# Designing a minibinder for a LuxR-family regulator

The target is a two-component transcriptional regulator of the LuxR family, from Actinomycetes.

Target sequence: MRTLSSSLVEERPLLRLFVITGVRLYREGLVVALGGRPEVTAVAGAGSCQEALAAAREFRPDIALLDMSMVESAETARVLTRLVPTVKIVGLAVPETESDVLACAEAGVAGYVPRDGSLVDLVTTLRHVARGETVCSPQMAAVLMRRVAALTRERQPSRSAVTLTRREREIVDLISAGMANREIARELGIELCTVKNHVHNILEKLGVRRRTEVVGLARAWV

Starting binder: SSKSLMVEKDENGKGRILFEENKEPATDEEIKEFILEFLRANGLDESLLSEFFGDSDTFSAKELSDFFEYLEEEYGDFSAFDDQ

Predicted structure:
């Protein structure tokens, strides 16, 4: 039975590349070096961010190779993505400091070639980016993972900023012990509807939809 | 402004080296001049052209790509050049 046979090898991408760097011979060398490759249908260059933005819509690159040492490079990446929404940005000559990696990621860069990266490294990155993948070092990956975790904390209020009342904490403990709302009502000597209101308020305060999720949060509450 | 090169595959998949400004094909002489300028600017011996291409006066996009890959493997990568 054939399901999506591995014999359906990925077709080699047919890429339009746009090389953006102010260093003329580097730019033109890349244009020529990349243009002879089987994966590439067209390569053009721009010597400045302004030239790149002026030409990008008409050229319609699949991948823009952007020299990240240029002052306007992060903004240029953002504007290119707006002008050509399908474009993917590969950062050239990126130093691997944490701030540089974050700046590239925040600008929407899909691939990176480090400052000492080779032509082989560049072509490898282009192939991955064309498939919707990213190539980055373990150090870069760690930086990005830490930034994502930090952004998640910034969006969510701290659980310590959410203050459960004494009654609500009692009810959370009883939920964690596996009690149903009727059992909680008997244990606390209150009406069932009062328990339901407390559970509703607890779910809202903890930002969860189901009481089973309360158990996991209660164990981390200590 | 100086001439800018681009490469574009034709309907047969054959690479053409063009000037971006007017989309006119670069002649083999213009391509040779670009290669020599590149070698000089990077401190490389101009004889590398004849060593790699022999006596050929024609330059396909594939051959040029192979040449620049050879240069990088033997003499370093393009991103290491400091000239602005």
């Amino acid at each position: 039975m054939r399901t999506l046979s591995s014999s359906l090898v990925e077709e080699r991408p047919l890429l339009r590349l746009f090389v953006i760097t102010g260093v003329r011979l580097y730019r033109e060398g890349l244009v020529v070096a990349l243009g002879g490759r089987p994966e590439v249908t067209a390569v053009a260059g721009a010597g400045s961010c302004q030239e790149a933005l002026a030409a990008a819509r008409e050229f319609r690159p699949d991948i823009a190779l952007l020299d990240m040492s240029m002052v306007e490079s992060a903004e240029t990446a953002r504007v290119l993505t707006r002008l050509v929404p399908t474009v993917k940005i590969v950062g050239l000559a990126v130093p691997e400091t944490e701030s540089d990696v974050l700046a590239c990621a925040e600008a929407g860069v899909a691939g990176y070639v480090p400052r000492d990266g080779s032509l082989v490294d560049l072509v490898t990155t282009l192939r991955h980016v064309a498939r919707g993948e990213t190539v980055c070092s373990p150090q870069m990956a760690a930086v990005l993972m830490r930034r994502v975790a930090a952004l998640t904390r910034e969006r969510q209020p701290s659980r310590s900023a959410v203050t459960l009342t004494r009654r609500e904490r009692e009810i959370v403990d009883l939920i964690s012990a596996g009690m149903a709302n009727r059992e909680i009502a008997r244990e606390l000597g209150i009406e069932l509807c009062t328990v339901k209101n407390h559970v509703h308020n607890i779910l809202e305060k903890l930002g969860v939809r189901r009481r089973t999720e309360v158990v996991g949060l209660a164990r981390a509450w200590v | 402004s100086s001439k800018s090169l681009m490469v574009e595959k034709d309907e047969n998949g054959k690479g053409r080296i063009l000037f971006e400004e007017n989309k006119e094909p670069a002649t083999d002489e213009e391509i040779k001049e670009f290669i020599l300028e590149f070698l000089r600017a990077n401190g490389l011996d101009e004889s590398l052209l004849s060593e790699f291409f022999g006596d050929s006066d024609t330059f396909s996009a594939k051959e040029l790509s192979d040449f620049f890959e050879y240069l990088e493997e033997e003499y370093g990568d393009f991103s290491a050049f400091d000239d602005q």

All structures and binding outcomes here are computed predictions; none is measured in the laboratory.

## V7M

The starting binder is our reference until a mutant betters it. Its Val7, in the first strand, rests against target Val31 and Gly35 and shares a backbone hydrogen bond with Val43. What happens with a longer methionine?

Predicted binding is greatly reduced, and the mutant cannot be placed reliably on the target. This spot probably favors valine's compact shape.

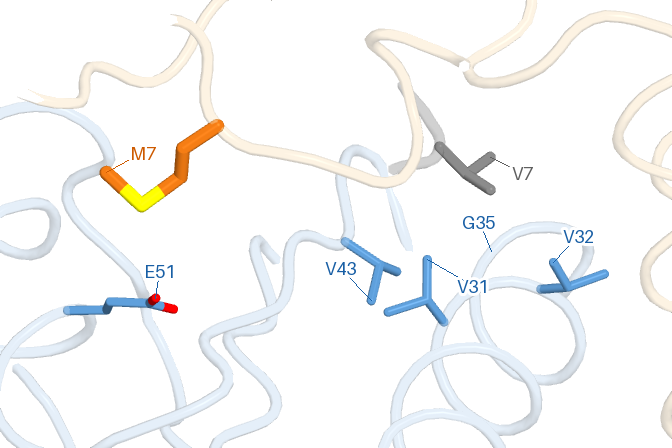
V7M overlaid near target Val31, Gly35 and Val43, with the old side chain gray, the new one orange and target residues blue. Throughout, dashed lines are the polar contacts of just the one model drawn; the description keeps to bonds found in a majority of the models.

## M6I

Next door, binder Met6 lies against target Ala44. Can isoleucine do the same job?

Predicted binding is much weaker, with no dependable model of the complex. Both residues are hydrophobic, so methionine's reach or flexibility may be what counts.

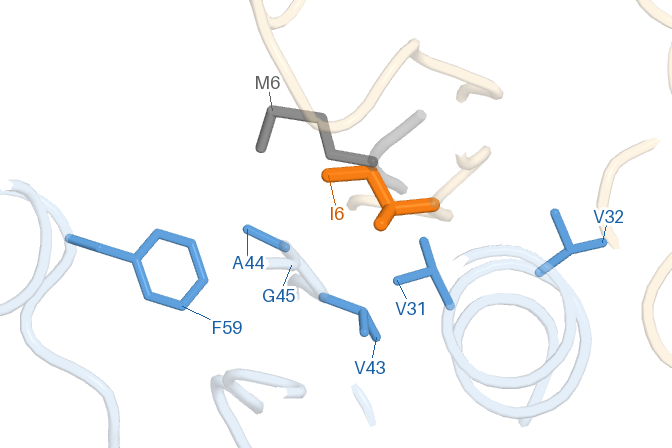
M6I overlaid near target Ala44, Gly45 and Phe59.

## D82F

Asp82, in the binder's fourth helix, has no consistent contact with the target. What does an aromatic ring do here?

Predicted binding is greatly improved, and this mutant becomes the reference. Phe82 settles against target Thr21, Tyr26 and Asp67, while binder Phe34 gains contact with target Leu25. The ring probably buries surface that a small, charged aspartate cannot, especially near an acidic target residue.

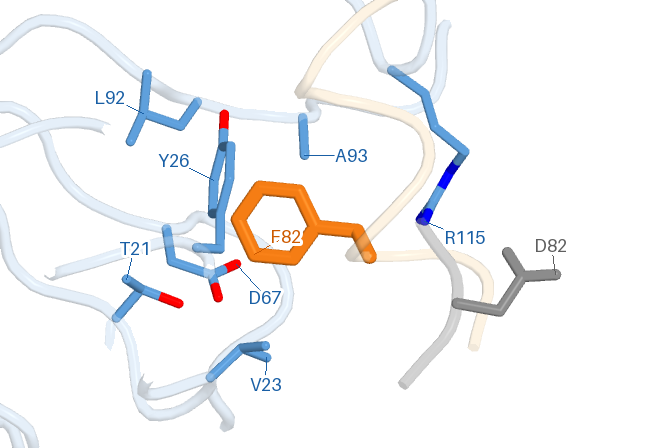
D82F overlaid near target Thr21, Tyr26 and Asp67.

## E37Q/A61Q/L64I

Binder Glu37, in the first helix, forms a salt bridge with target Arg24 and touches Leu25. In the third helix, binder Ala61 grazes target Val32 and Gly36, and binder Leu64 leans on that same valine. How do two glutamines and an isoleucine fare?

They leave predicted binding much weaker and the binder's placement uncertain. Lost charge or altered packing could be responsible, but the changes cannot be separated.

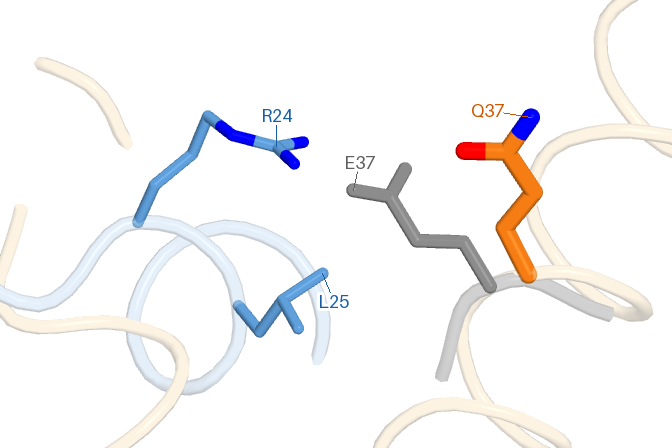
E37Q overlaid beside target Arg24 and Leu25.

## E37M

What if only binder Glu37, the partner of target Arg24 and Leu25, changes, this time to methionine?

Predicted binding is again sharply reduced, and no trustworthy arrangement emerges. Methionine cannot form the salt bridge, which this particular reference may rely on.

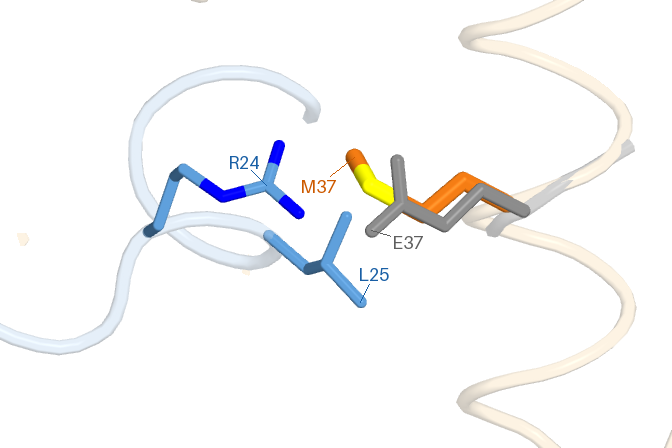
E37M overlaid beside target Arg24 and Leu25.

## V7I/L64V/E72D

Binder Val7 meets target Val31 and Gly35, and binder Leu64 meets target Val32. Glu72, in the binder's third helix, touches target Ser118 and Leu119 and hydrogen-bonds to the latter's backbone. Does adding or removing a single carbon at each position matter?

Together these changes greatly reduce predicted binding, leaving no reliable complex to inspect. Isoleucine may crowd the strand, or aspartate may fall short of its partner, but neither is tested alone.

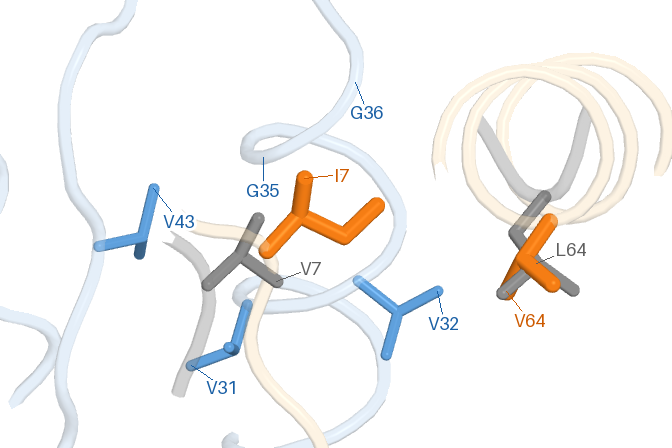
V7I and L64V overlaid near target Val31, Val32 and Gly35.

## K9M

Binder Lys9 hydrogen-bonds to the backbone of target Arg37 and Val40, and pairs its own backbone with Thr41. Will methionine, of similar length, serve?

Predicted binding is far weaker, with the binding geometry unresolved. Lysine's amino group likely anchors the strand to backbone carbonyls, something methionine's side chain cannot do.

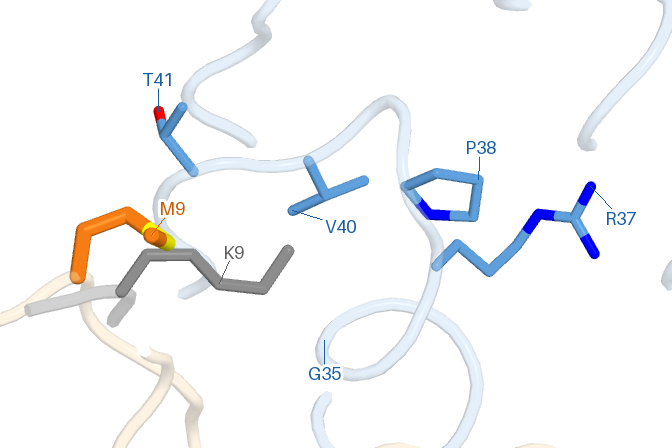
K9M overlaid near target Arg37, Val40 and Thr41.

## L5Y

Earlier in that strand, binder Leu5 sits against target Glu28. What would you expect from tyrosine, which is larger and carries a hydroxyl?

The result is much weaker predicted binding and no convincing placement. The rigid ring may be too bulky for this position.

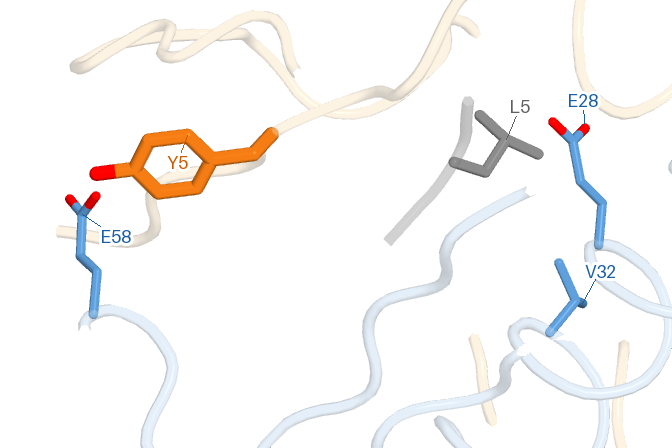
L5Y overlaid near target Glu28, Val32 and Glu58.

## S65I

Ser65, in the binder's third helix, nestles against target Ala33 and Gly36 and hydrogen-bonds to the alanine's backbone. Is a hydrophobic isoleucine a better match?

Predicted binding is heavily reduced, and the complex cannot be modelled with confidence. The helices probably approach too closely for a branched side chain, and isoleucine also lacks serine's hydroxyl.

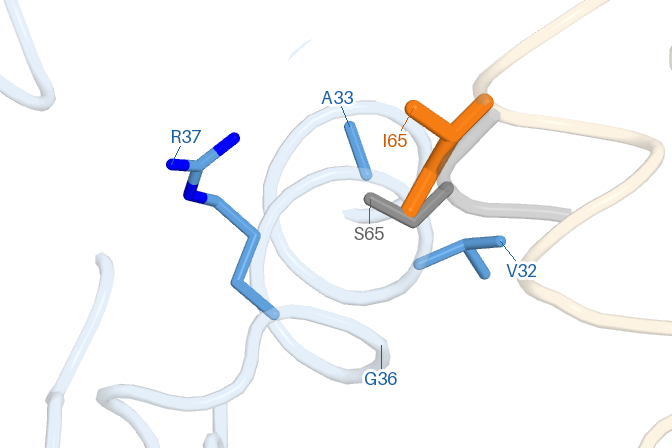
S65I overlaid near target Ala33 and Gly36.

## D77T

Asp77, in the binder's fourth helix, only brushes the target loop of Asp116, Gly117 and Ser118. Can threonine make a difference at so peripheral a site?

Predicted binding is much stronger, and D77T joins D82F in the reference. Thr77 itself has no lasting target contact. Binder Phe82 gains target Val113 and Ser118, while binder Glu72 leaves Ser118, and binder Ser79 and Asp83 lose a hydrogen bond and a salt bridge to target Arg115. Removing a negative charge near target Asp116 may help the helix settle, though the contacts offer no clear explanation.

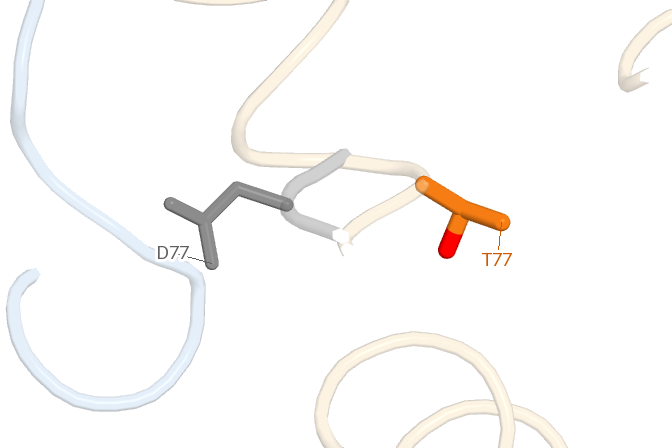
D77T overlaid, with no target residue near enough to be drawn.

## L5V

Binder Leu5 now makes a backbone hydrogen bond to target Glu28 as well as resting on it. What about the smaller valine?

Predicted binding is greatly reduced. Val5 still touches Glu28, without the hydrogen bond. Farther away, binder Ser79 loses its bond to target Gly117, and binder Phe82 shifts from target Val113 and Ser118 to Val23 and Ala93. A short side chain that branches near the backbone may seat the whole binder differently.

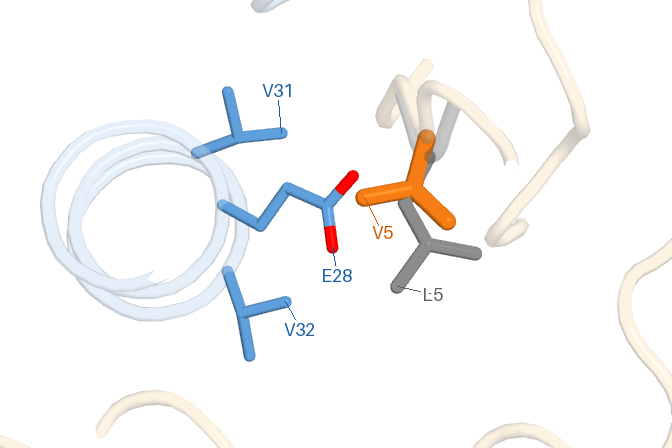
L5V beside target Glu28, Val31 and Val32.

## E72V

Binder Glu72 lies against target Leu119 and hydrogen-bonds to its backbone. Would valine suit that leucine better?

This mutant has far weaker predicted binding. Val72 keeps the contact but loses the bond, and binder Leu5 and Phe34 lose packing against the target helix. Glutamate's carboxylate appears to provide a tether that hydrophobic contact does not replace.

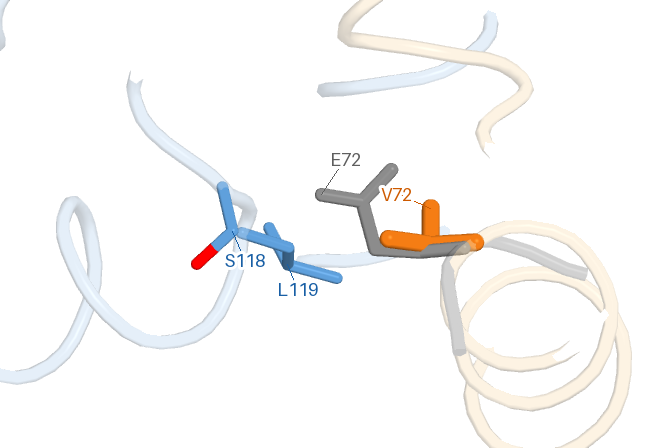
E72V beside target Ser118 and Leu119.

## E72M/F81I/F82L

While binder Glu72 holds target Leu119, binder Phe81 meets target Tyr26, and binder Phe82 spans target Tyr26, Val113, Arg115, Gly117 and Ser118. What if they become methionine, isoleucine and leucine?

Predicted binding is much reduced. Met72 trades Leu119 for target Gly29, Ile81 keeps Tyr26, and Leu82 touches only target Ala93. New contacts elsewhere, including binder Glu69 with Leu119, do not compensate. The lost tether and smaller side chains are plausible causes, though their shares are unknown.

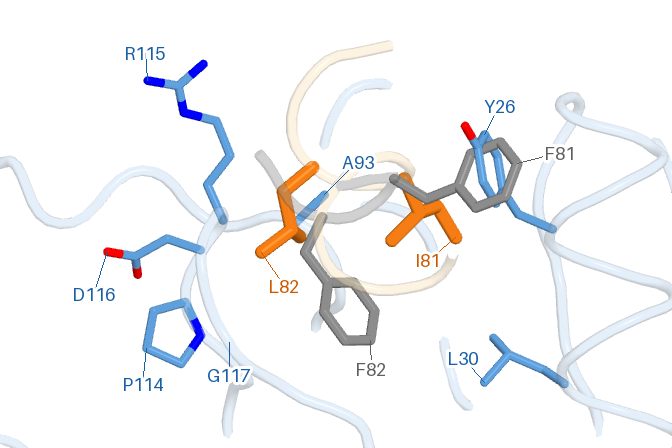
F82L and F81I near target Tyr26, Ala93 and Arg115.

## L64V/T77V/D83Q

Binder Leu64 contacts target Val32, binder Thr77 has no regular partner, and binder Asp83 shares a backbone hydrogen bond with target Arg115. What follows from two valines and a glutamine?

Predicted binding is improved, and all three changes enter the reference. Val64 retains Val32, Val77 skims target Tyr26, and Gln83 keeps the backbone bond while also lying against Arg115. Binder Val7 gains target Val32, and target Tyr26 exchanges binder Phe78 for Phe38. Glutamine's added packing may contribute, but no single change can take the credit.

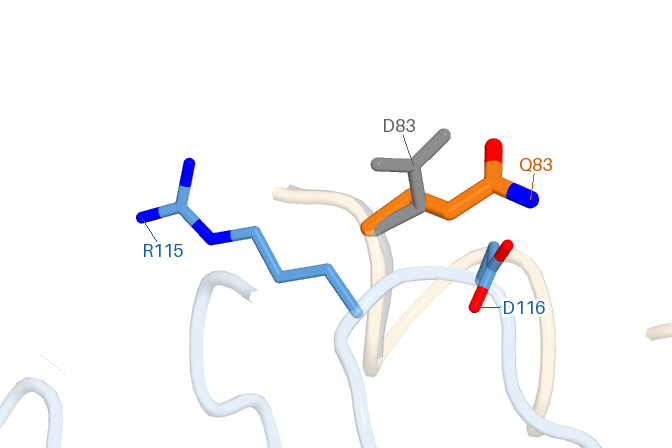
D83Q beside target Arg115 and Asp116.

## L5M/E8L/T58S

Binder Leu5 touches and hydrogen-bonds to target Glu28, binder Glu8 just reaches target Thr41 and Ala42, and binder Thr58 sits in a loop without stable target contact. How do methionine, leucine and serine compare?

Predicted binding is essentially unchanged, so the reference stays. Met5 rests on Glu28 without the hydrogen bond, Leu8 meets Ala42, and binder Val7 loses target Val32. Flexible methionine may mimic leucine better than tyrosine or valine does, or gains and losses may cancel.

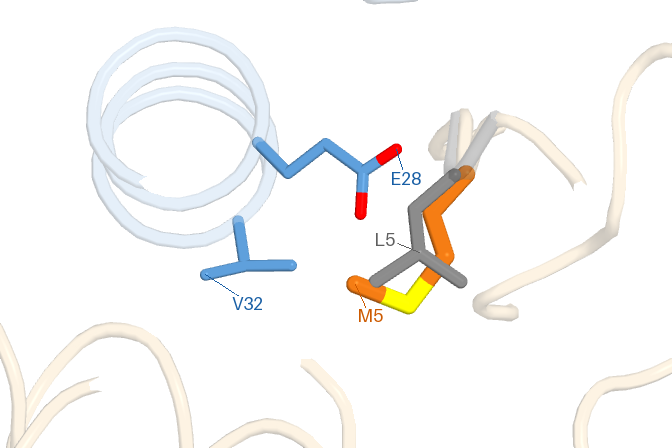
L5M beside target Glu28 and Val32.

## K3H/E37I/K62L

Binder Lys3, in a loop, and Lys62, in the third helix, make glancing contact with target Glu28 and Gly36 respectively. Binder Glu37 still pairs with target Arg24 and touches Leu25. What happens when all three charged residues are replaced?

Predicted binding is about the same, and the changes are not kept. Ile37 loses the salt bridge and only grazes Leu25, Leu62 remains marginal, and His3 makes a backbone hydrogen bond to Arg24. That bond may offset the loss, or this reference may depend less on Glu37 than the earlier one does.

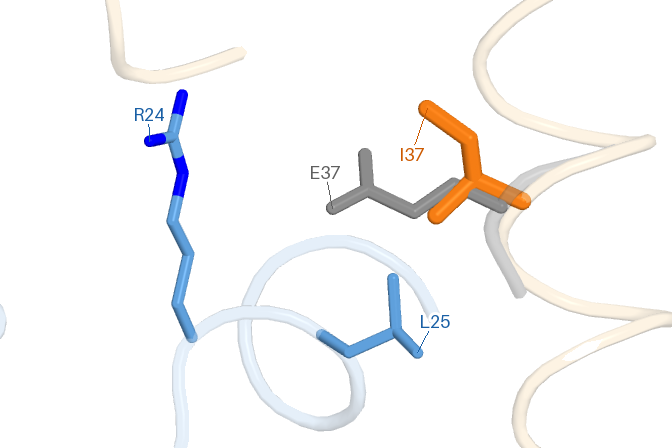
E37I beside target Arg24 and Leu25.

## The best design and what the target wants

The best design is the L64V/T77V/D83Q mutant. Relative to the start it carries L64V/D77V/D82F/D83Q, and its predicted binding is much stronger.

Final binder: SSKSLMVEKDENGKGRILFEENKEPATDEEIKEFILEFLRANGLDESLLSEFFGDSDTFSAKEVSDFFEYLEEEYGVFSAFFQQ

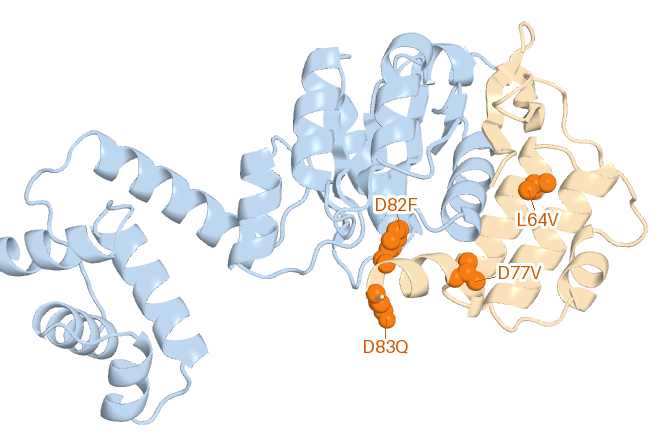
The whole final complex, with the target pale blue, the binder pale orange and side chains that differ from the start as orange spheres.

Along the binder's first strand, which pairs with the backbone of target Thr41 and Val43, the predictions favor specific shapes: leucine or perhaps methionine at 5, flexible Met6, compact Val7 and hydrogen-bonding Lys9.

Over the target helix from Leu25 to Ala33, they favor a hydrophobic face, supplied by binder Phe34, Phe38, Val64, Phe68, Phe78 and Phe81, though most of these are never varied. Beside it, the binder's small Ser65 and long, acidic Glu72 hydrogen-bond to the target backbone. Binder Glu37 is the safer choice opposite target Arg24, although one combination does without it.

Near the target stretch from Val113 to Ser118, the predictions favor an aromatic ring at binder position 82, an uncharged residue at 77 and possibly glutamine at 83. They argue against aspartate at 77 or 82, tyrosine or valine at 5, reshaping 6 or 7, and trading the polar groups at 9, 65 or 72 for hydrophobic ones.